Minibinder mutations against the flavin reductase HsaB

The starting design was an 80-residue minibinder modelled with three helices lying against HsaB, the reductase subunit of a flavin-dependent monooxygenase from Actinomycetes. All structures and outcomes here came from computer prediction, with no assay behind them.

Target sequence: MSSTNLRAVLAQWATGVVVVTTIRDDGGRHGMTASSFTSVALDPPLVSISLTTASTTCRLIRRSGVFAINVLGHDHEEIGRRFATASGDPAARFALGDWDTAPSGAAILTDAVAWLDCAVAACHPAGDHTIVLGLVQDAARPRPAPPLIYHDRTYHEGIAR

Starting binder sequence: RTLADHLNSPDVPQDERIRDQLAFFKALKEGYGDDQAKIREIFARFREVMSERGAREALEWAREAMVEARAALEEKEARQ

Folding the sequences together gives this model.
Amino acid sequence: MSSTNLRAVLAQWATGVVVVTTIRDDGGRHGMTASSFTSVALDPPLVSISLTTASTTCRLIRRSGVFAINVLGHDHEEIGRRFATASGDPAARFALGDWDTAPSGAAILTDAVAWLDCAVAACHPAGDHTIVLGLVQDAARPRPAPPLIYHDRTYHEGIAR
Amino acid sequence: RTLADHLNSPDVPQDERIRDQLAFFKALKEGYGDDQAKIREIFARFREVMSERGAREALEWAREAMVEARAALEEKEARQ
Repeated sequence: MSSTNLRAVLAQWATGVVVVTTIRDDGGRHGMTASSFTSVALDPPLVSISLTTASTTCRLIRRSGVFAINVLGHDHEEIGRRFATASGDPAARFALGDWDTAPSGAAILTDAVAWLDCAVAACHPAGDHTIVLGLVQDAARPRPAPPLIYHDRTYHEGIAR
Repeated sequence: RTLADHLNSPDVPQDERIRDQLAFFKALKEGYGDDQAKIREIFARFREVMSERGAREALEWAREAMVEARAALEEKEARQ
């Protein structure tokens, strides 16, 4: 099976959209859009995210030991696109949206549908990716809003039935 | 060496470490809740100890920091 065919098949699995944030080596902010976020357990409160091992995001998370998950609402499509690109000044990404700083030092989106502030609990290599297990140390639901949905490589609004 | 490298070292069972870290985070929030700068400073120190001395030493350090956080809460409540 070609990687192109597998990608098309996997794209049929609908997900939410998050911006994963962490701390740069100089103390600054880093963030990247992802759709690989998953809850793992409630007790203890564990989540996971899978990242390309060679990515700057994975490197910084492994070095800092912290990350935050910012769950995007339907009205955050532009934020999702901004943080998904590798081009441009990384600091300029944070000019879009209103960001605060979590207890870990990671950036949190003040109007996210939810955010979770995590300490790295473990890292598990898997092929060219690393599964990062996070211990949730703080979390909030700043506002009720329909989620931003990623399906078939396209952003959608979640609609309750 | 990265924090993740210390976490992959088995000097403390994972379940014990997670339970103790969670208690530590809760104590910081209770003791210093409105002082986010203080909480970030303490987390940074915890990460430094873990990076330099490993998870066992970091958790021992965290237990002492919990005592200080609880004392800060008691002092704050006594002044009300």

Binder helix 1 met the target around R62–G65, where binder A4 made a backbone hydrogen bond and D5 a salt bridge to target R62. Helix 2 lay across target P44, P45 and the strand residues A119, A121, L135 and Q137, with binder K29 pairing with target D138. Helix 3 covered target T101, P103, S104 and V66. Each trial mutated the binder and was compared with the working design, the best one up to that point.

Trial 1 combined Q21→M in helix 2 with R47→K in helix 3, and predicted affinity was about the same. The methionine packed against target L135, which the glutamine had only grazed. The lysine kept arginine's contact with target V66 but lost its hydrogen bond to the target S104 backbone. A small gain and a small loss may have cancelled. The starting design stayed in place.

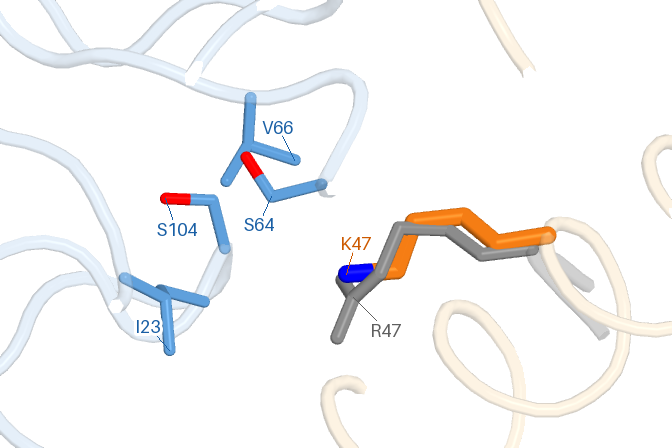
R47→K beside target I23, S64, V66 and S104, with the old side chain in gray, the new one in orange and target residues in blue. In every panel, a dashed line is a polar contact in that particular model; the text follows the consensus of the predictions, so the two can differ.

In trial 2, L3→N in helix 1 and K29→H in helix 2 sent computed binding far down. L3 had rested on target S64 and G65, and K29 had formed the salt bridge with target D138. The variant could not be placed reliably on the target, so its contacts are unknown. Asparagine is more polar than leucine and histidine is mostly uncharged, so either could have weakened an anchor. Neither was kept.

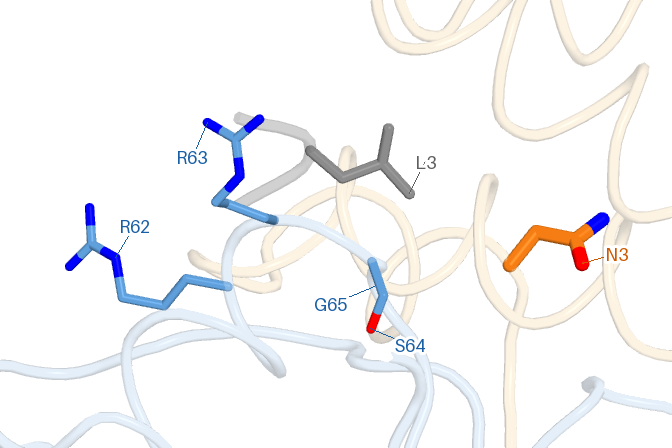
L3→N near target R62–G65, with the variant laid onto the earlier design's pose.

Trial 3 paired L7→N in helix 1 with R47→M, and the design ranked worse. Again no trustworthy pose emerged. Asparagine is a poor substitute for leucine against the hydrophobic target V120, and methionine cannot donate arginine's hydrogen bond to the target S104 backbone. Both are plausible costs, and both mutations were dropped.

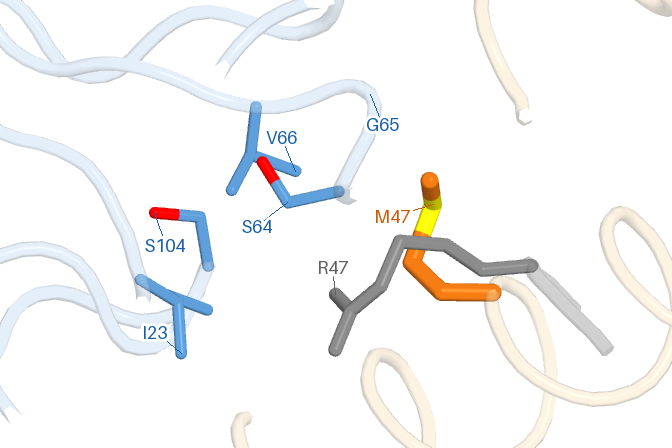
R47→M near target I23, S64, V66 and S104.

With I18→Q in helix 2 and F43→M in helix 3, trial 4 left predicted affinity essentially unchanged. Q18 still lay against target P44 and L135 but no longer against A121. M43 only brushed target P103 and Q137, where the phenylalanine had packed on both and on S104. A new hydrogen bond from binder N8 to the target C123 backbone may have offset the thinner packing. The pair was not adopted.

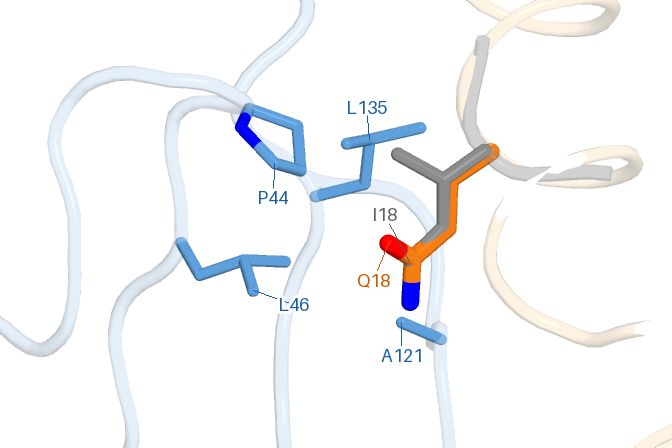
I18→Q among target P44, L46, A121 and L135.

Trial 5 introduced N8→Q in helix 1 and F43→Y, and the binder was predicted to bind much more tightly. N8 had hardly reached target C123, whereas glutamine, one carbon longer, packed on A122 and C123 and hydrogen-bonded to the C123 backbone. Y43 kept an aromatic ring against target S104 and Q137, traded P103 for V66, and added a hydrogen bond to Q137. Each residue thus combined packing with a polar contact, which probably explains the gain, though their shares cannot be separated. This became the working design.

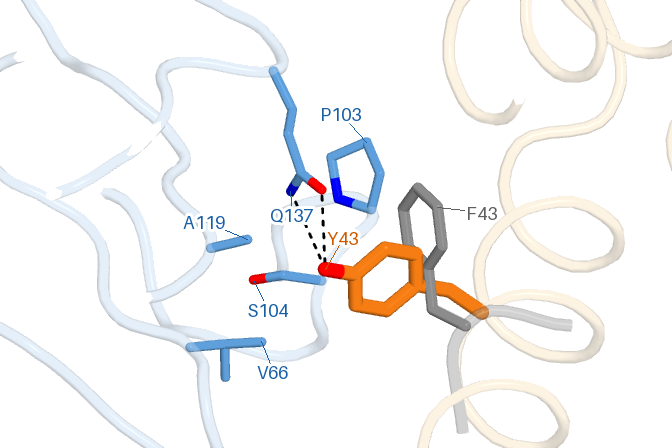
F43→Y with target V66, P103, S104, A119 and Q137.

Predicted affinity rose in trial 6, which made L7→I in helix 1 and R17→Y in helix 2. The isoleucine packed on target A121 as well as V120. The tyrosine gave up arginine's hydrogen bond to the target A121 backbone and made only slight contact with V120. Nearby, binder Q21 settled onto target A119 and L135 and hydrogen-bonded to Q137, so the benefit may have come partly from better seating of helix 2. Both mutations were carried forward.

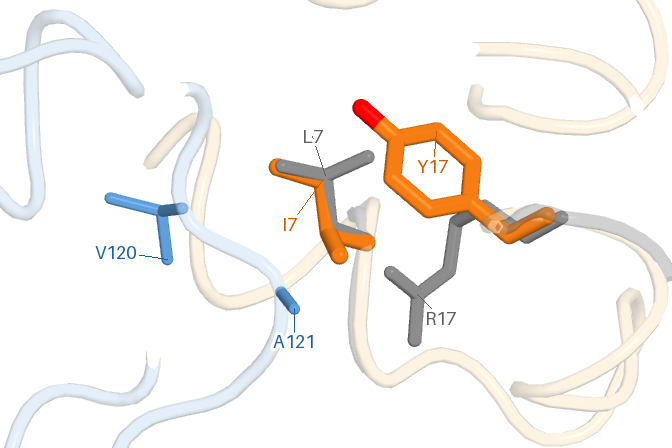
L7→I and R17→Y beside target V120 and A121.

Trial 7 changed only I7→F, and the design ranked far worse. The ring touched the same target residues, V120 and A121, but the start of helix 1 lost several links to target R62: the packing of binder T2, a backbone hydrogen bond from L3 and the D5 salt bridge. The bulkier side chain probably pushed the helix out of position. I7 was retained.

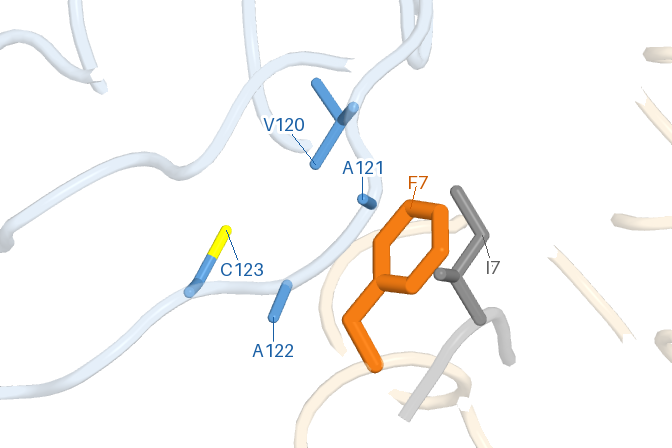
I7→F against target V120–C123, with the old binder laid onto the new pose.

In trial 8, L3→A together with Y17→V made predicted affinity much lower. Alanine preserved the backbone hydrogen bond to target R62 but lost all of leucine's packing on R63, S64 and G65. Valine merely skimmed target A121, much as tyrosine had skimmed V120. Binder Q8, Q21 and Y43 also each lost a packing partner. The missing leucine is the more visible cause, although the valine may have contributed. Both were discarded.

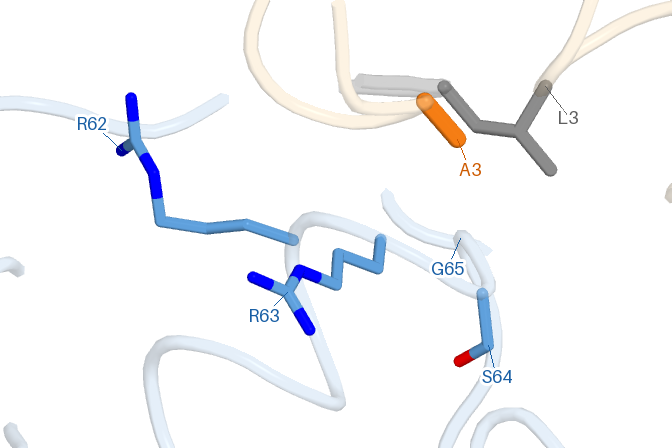
L3→A next to target R62, R63, S64 and G65.

Trial 9 tested L22→K in helix 2, and computed binding went down. The lysine still lay on target P45 and L135 and even added a salt bridge to target D43, while binder R47 lost the hydrogen bond it had been making to the target S64 backbone. Holding a charge beside this nonpolar patch probably cost more than the salt bridge returned. Leucine stayed.

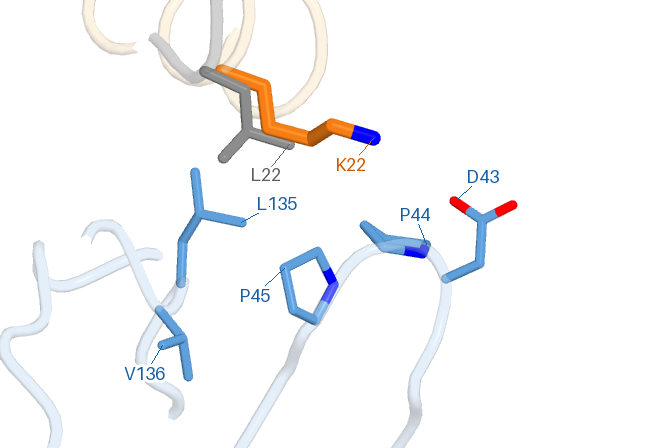
L22→K near target D43, P44, P45 and L135.

The pair in trial 10, A4→Y in helix 1 and R47→K, was predicted to bind far more weakly. Tyrosine packed on target R62 and C123, but alanine's backbone hydrogen bond to R62 was gone. Lysine lost the bond to the target S64 backbone and kept only glancing contacts. Since R47→K had been part of a neutral pair in trial 1, crowding at position 4 is the likelier culprit, though that earlier background differed. Neither was carried forward.

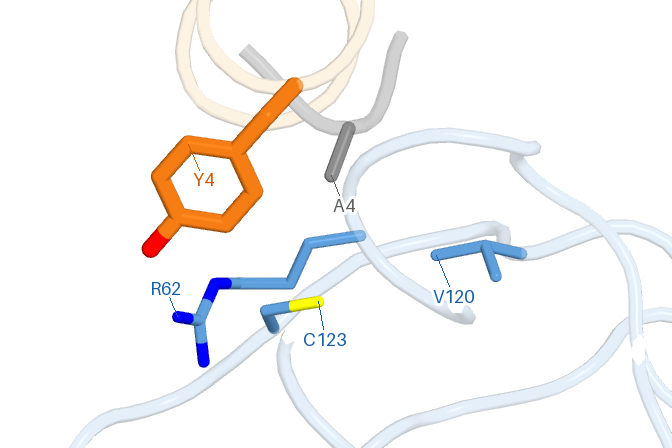
A4→Y beside target R62, V120 and C123.

Trial 11 brought Q14→L in helix 2 and I39→S in helix 3, and predicted affinity fell sharply. Leucine packed on target A121, improving on glutamine's faint contacts, while serine lost isoleucine's light touch on target P103. Binder Q21 also came away from target A119, and F25 from P103 and D138. The small local changes hardly explain so large a drop, which may reflect a shift of helix 2. The working design was unchanged.

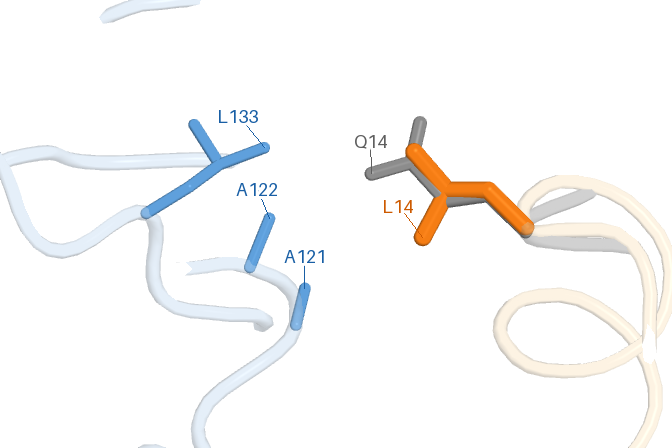
Q14→L near target A121, A122 and L133.

A4→E and D5→G, neighbors in helix 1, ranked far worse in trial 12. The salt bridge to target R62 moved from position 5 to the new glutamate, and the glycine made no lasting contact. However, the backbone hydrogen bonds from binder positions 3 and 4 to R62 both disappeared, as did the packing of T2. A relocated charge pair apparently could not replace that close backbone fit, and glycine may also have loosened the helix. Both were rejected.

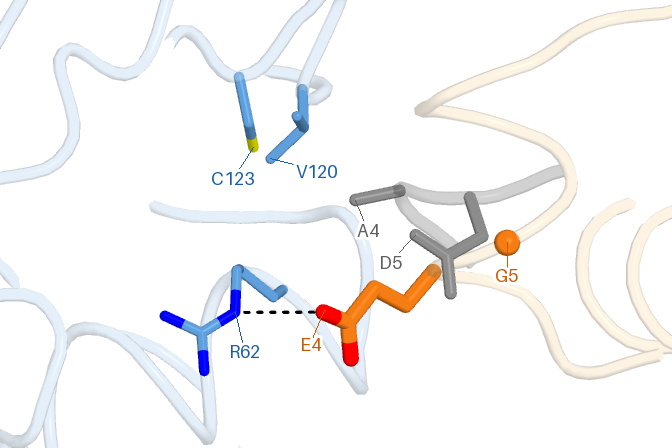
A4→E and D5→G with target R62, V120 and C123.

Trial 13 made the single reversion I7→L, and predicted affinity was lower. Leucine contacted target V120 and A121 just as isoleucine had, but binder L3 lost target R63 and binder Q8 lost target A122. This showed that isoleucine was preferred in its own right in this background, perhaps because its branch near the backbone positions helix 1 more favorably. I7 remained.

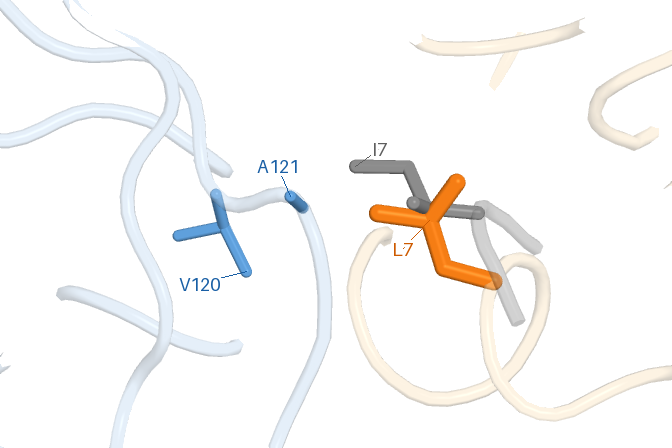
I7→L against target V120 and A121.

In trial 14, Y17→V with K29→F brought computed binding down steeply. There was no dependable pose to inspect. Y17 had been only lightly engaged with target V120, whereas K29 had supplied the salt bridge to target D138, which phenylalanine cannot make. Losing it is a reasonable explanation, but Y17→V had also figured in the large drop of trial 8. Neither mutation was kept.

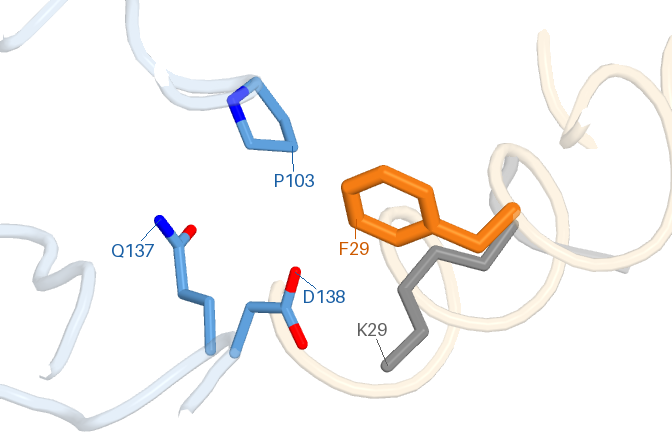
K29→F near target P103, Q137 and D138, with the variant laid onto the earlier design's pose.

Trial 15 put R40→H and R47→N into helix 3, and the result ranked far worse. R40 had stretched along target T101, A102 and P103, and R47 had hydrogen-bonded to the target S64 backbone. The variant's placement was too uncertain to read, but two shorter, largely neutral side chains would probably struggle to reach those partners. Both arginines stayed.

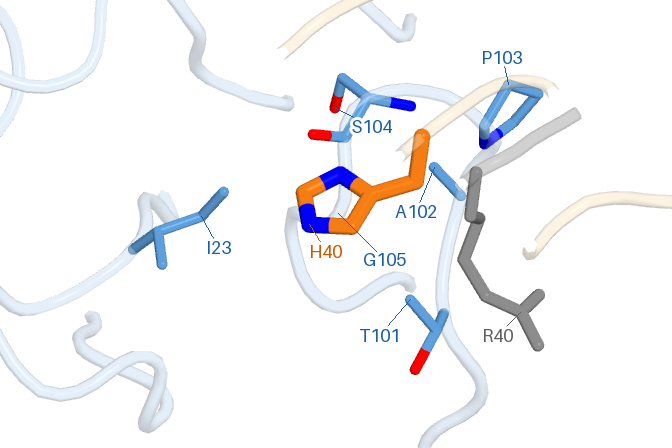
R40→H beside target I23 and T101–G105.

R40→H alone, in trial 16, also lowered predicted affinity greatly. Histidine only grazed target A102, P103 and G105, in place of arginine's packing along T101–P103. New hydrogen bonds from binder Q14 and R47 to the target backbone did not compensate. This mutation was therefore enough for a large loss without R47→N, and arginine's long reach seems to matter here. It was not adopted.

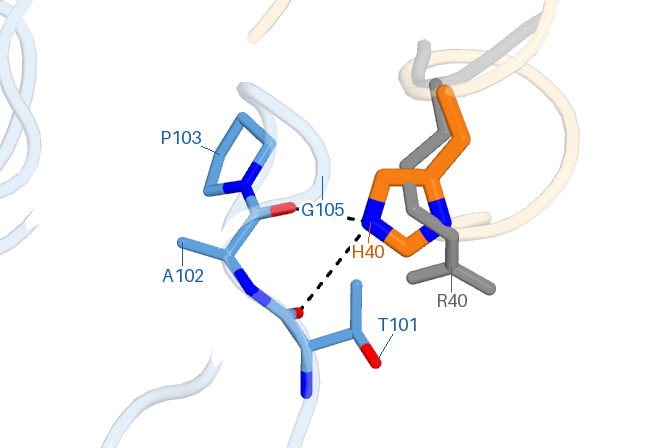
R40→H with target T101, A102, P103 and G105.

Trial 17 made F25→Y in helix 2, and computed binding went up. The ring kept its packing on target P103, Q137 and D138, and the added hydroxyl hydrogen-bonded to target D117. Binder Y17 also gained a hydrogen bond to the target V120 backbone, and I39 packed on target P103. Tyrosine seems to suit a site where an acidic residue lies just beyond the ring. This variant became the working design.

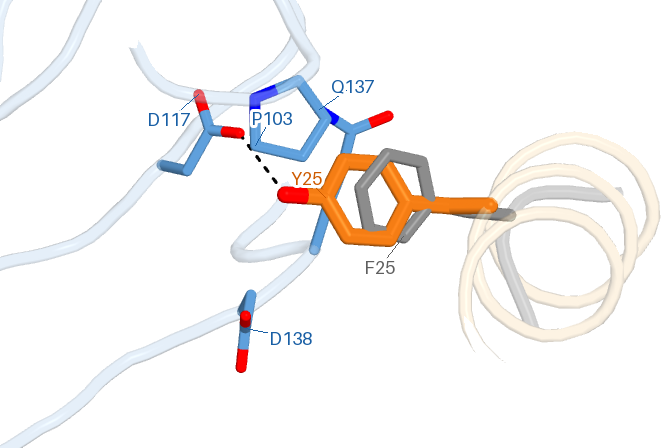
F25→Y among target P103, D117, Q137 and D138.

With L22→F in trial 18, the binder was predicted to bind much more weakly. Phenylalanine lay on target P45 and L135 as leucine had, but the hydrogen bonds from binder Y17 to target V120 and from Y25 to target D117 were both lost. The larger ring probably displaced helix 2 enough to break them. L22 was retained.

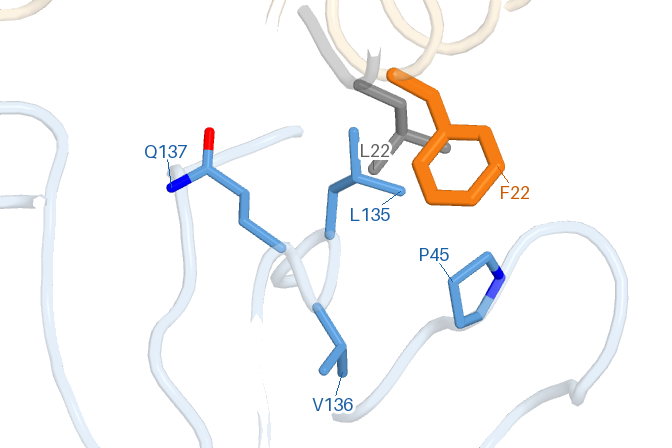
L22→F near target P45, L135, V136 and Q137.

The best design overall came from trial 17 and carried L7→I, N8→Q, R17→Y, F25→Y and F43→Y. It ranked far better than the start, and its interface was predicted with confidence.

Final binder sequence: RTLADHIQSPDVPQDEYIRDQLAFYKALKEGYGDDQAKIREIYARFREVMSERGAREALEWAREAMVEARAALEEKEARQ

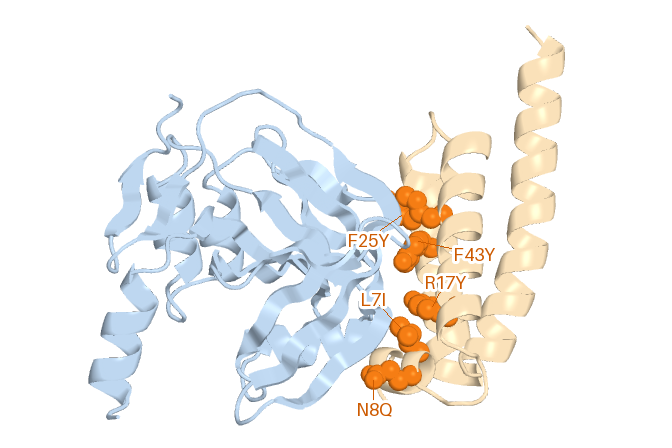
The final complex, with the target in pale blue, the binder in pale orange and side chains that differ from the start as orange spheres.

The predictions favored a close fit of helix 1 against target R62–G65, with leucine at binder position 3, a small residue at 4 and aspartate at 5, although these were tested only in pairs. They favored medium-sized aliphatic side chains on the nonpolar patches: isoleucine at 7 on target V120 and A121, and leucine at 22 on target P45 and L135. Elsewhere they favored residues that both pack and hydrogen-bond, namely Y25 toward target D117 and, as a pair, Q8 toward the target C123 backbone and Y43 toward target Q137. Arginine at 40 suited target T101–P103, while Y17, K29 and R47 appeared worth keeping on less direct evidence.

The predictions argued against phenylalanine at binder positions 7 and 22, lysine at 22 and histidine at 40, and less certainly against a bulky residue at 4 or an uncharged one at 29. A new contact was no guarantee of higher predicted affinity. The clearest single gain came from adding a hydrogen bond while leaving the existing packing intact.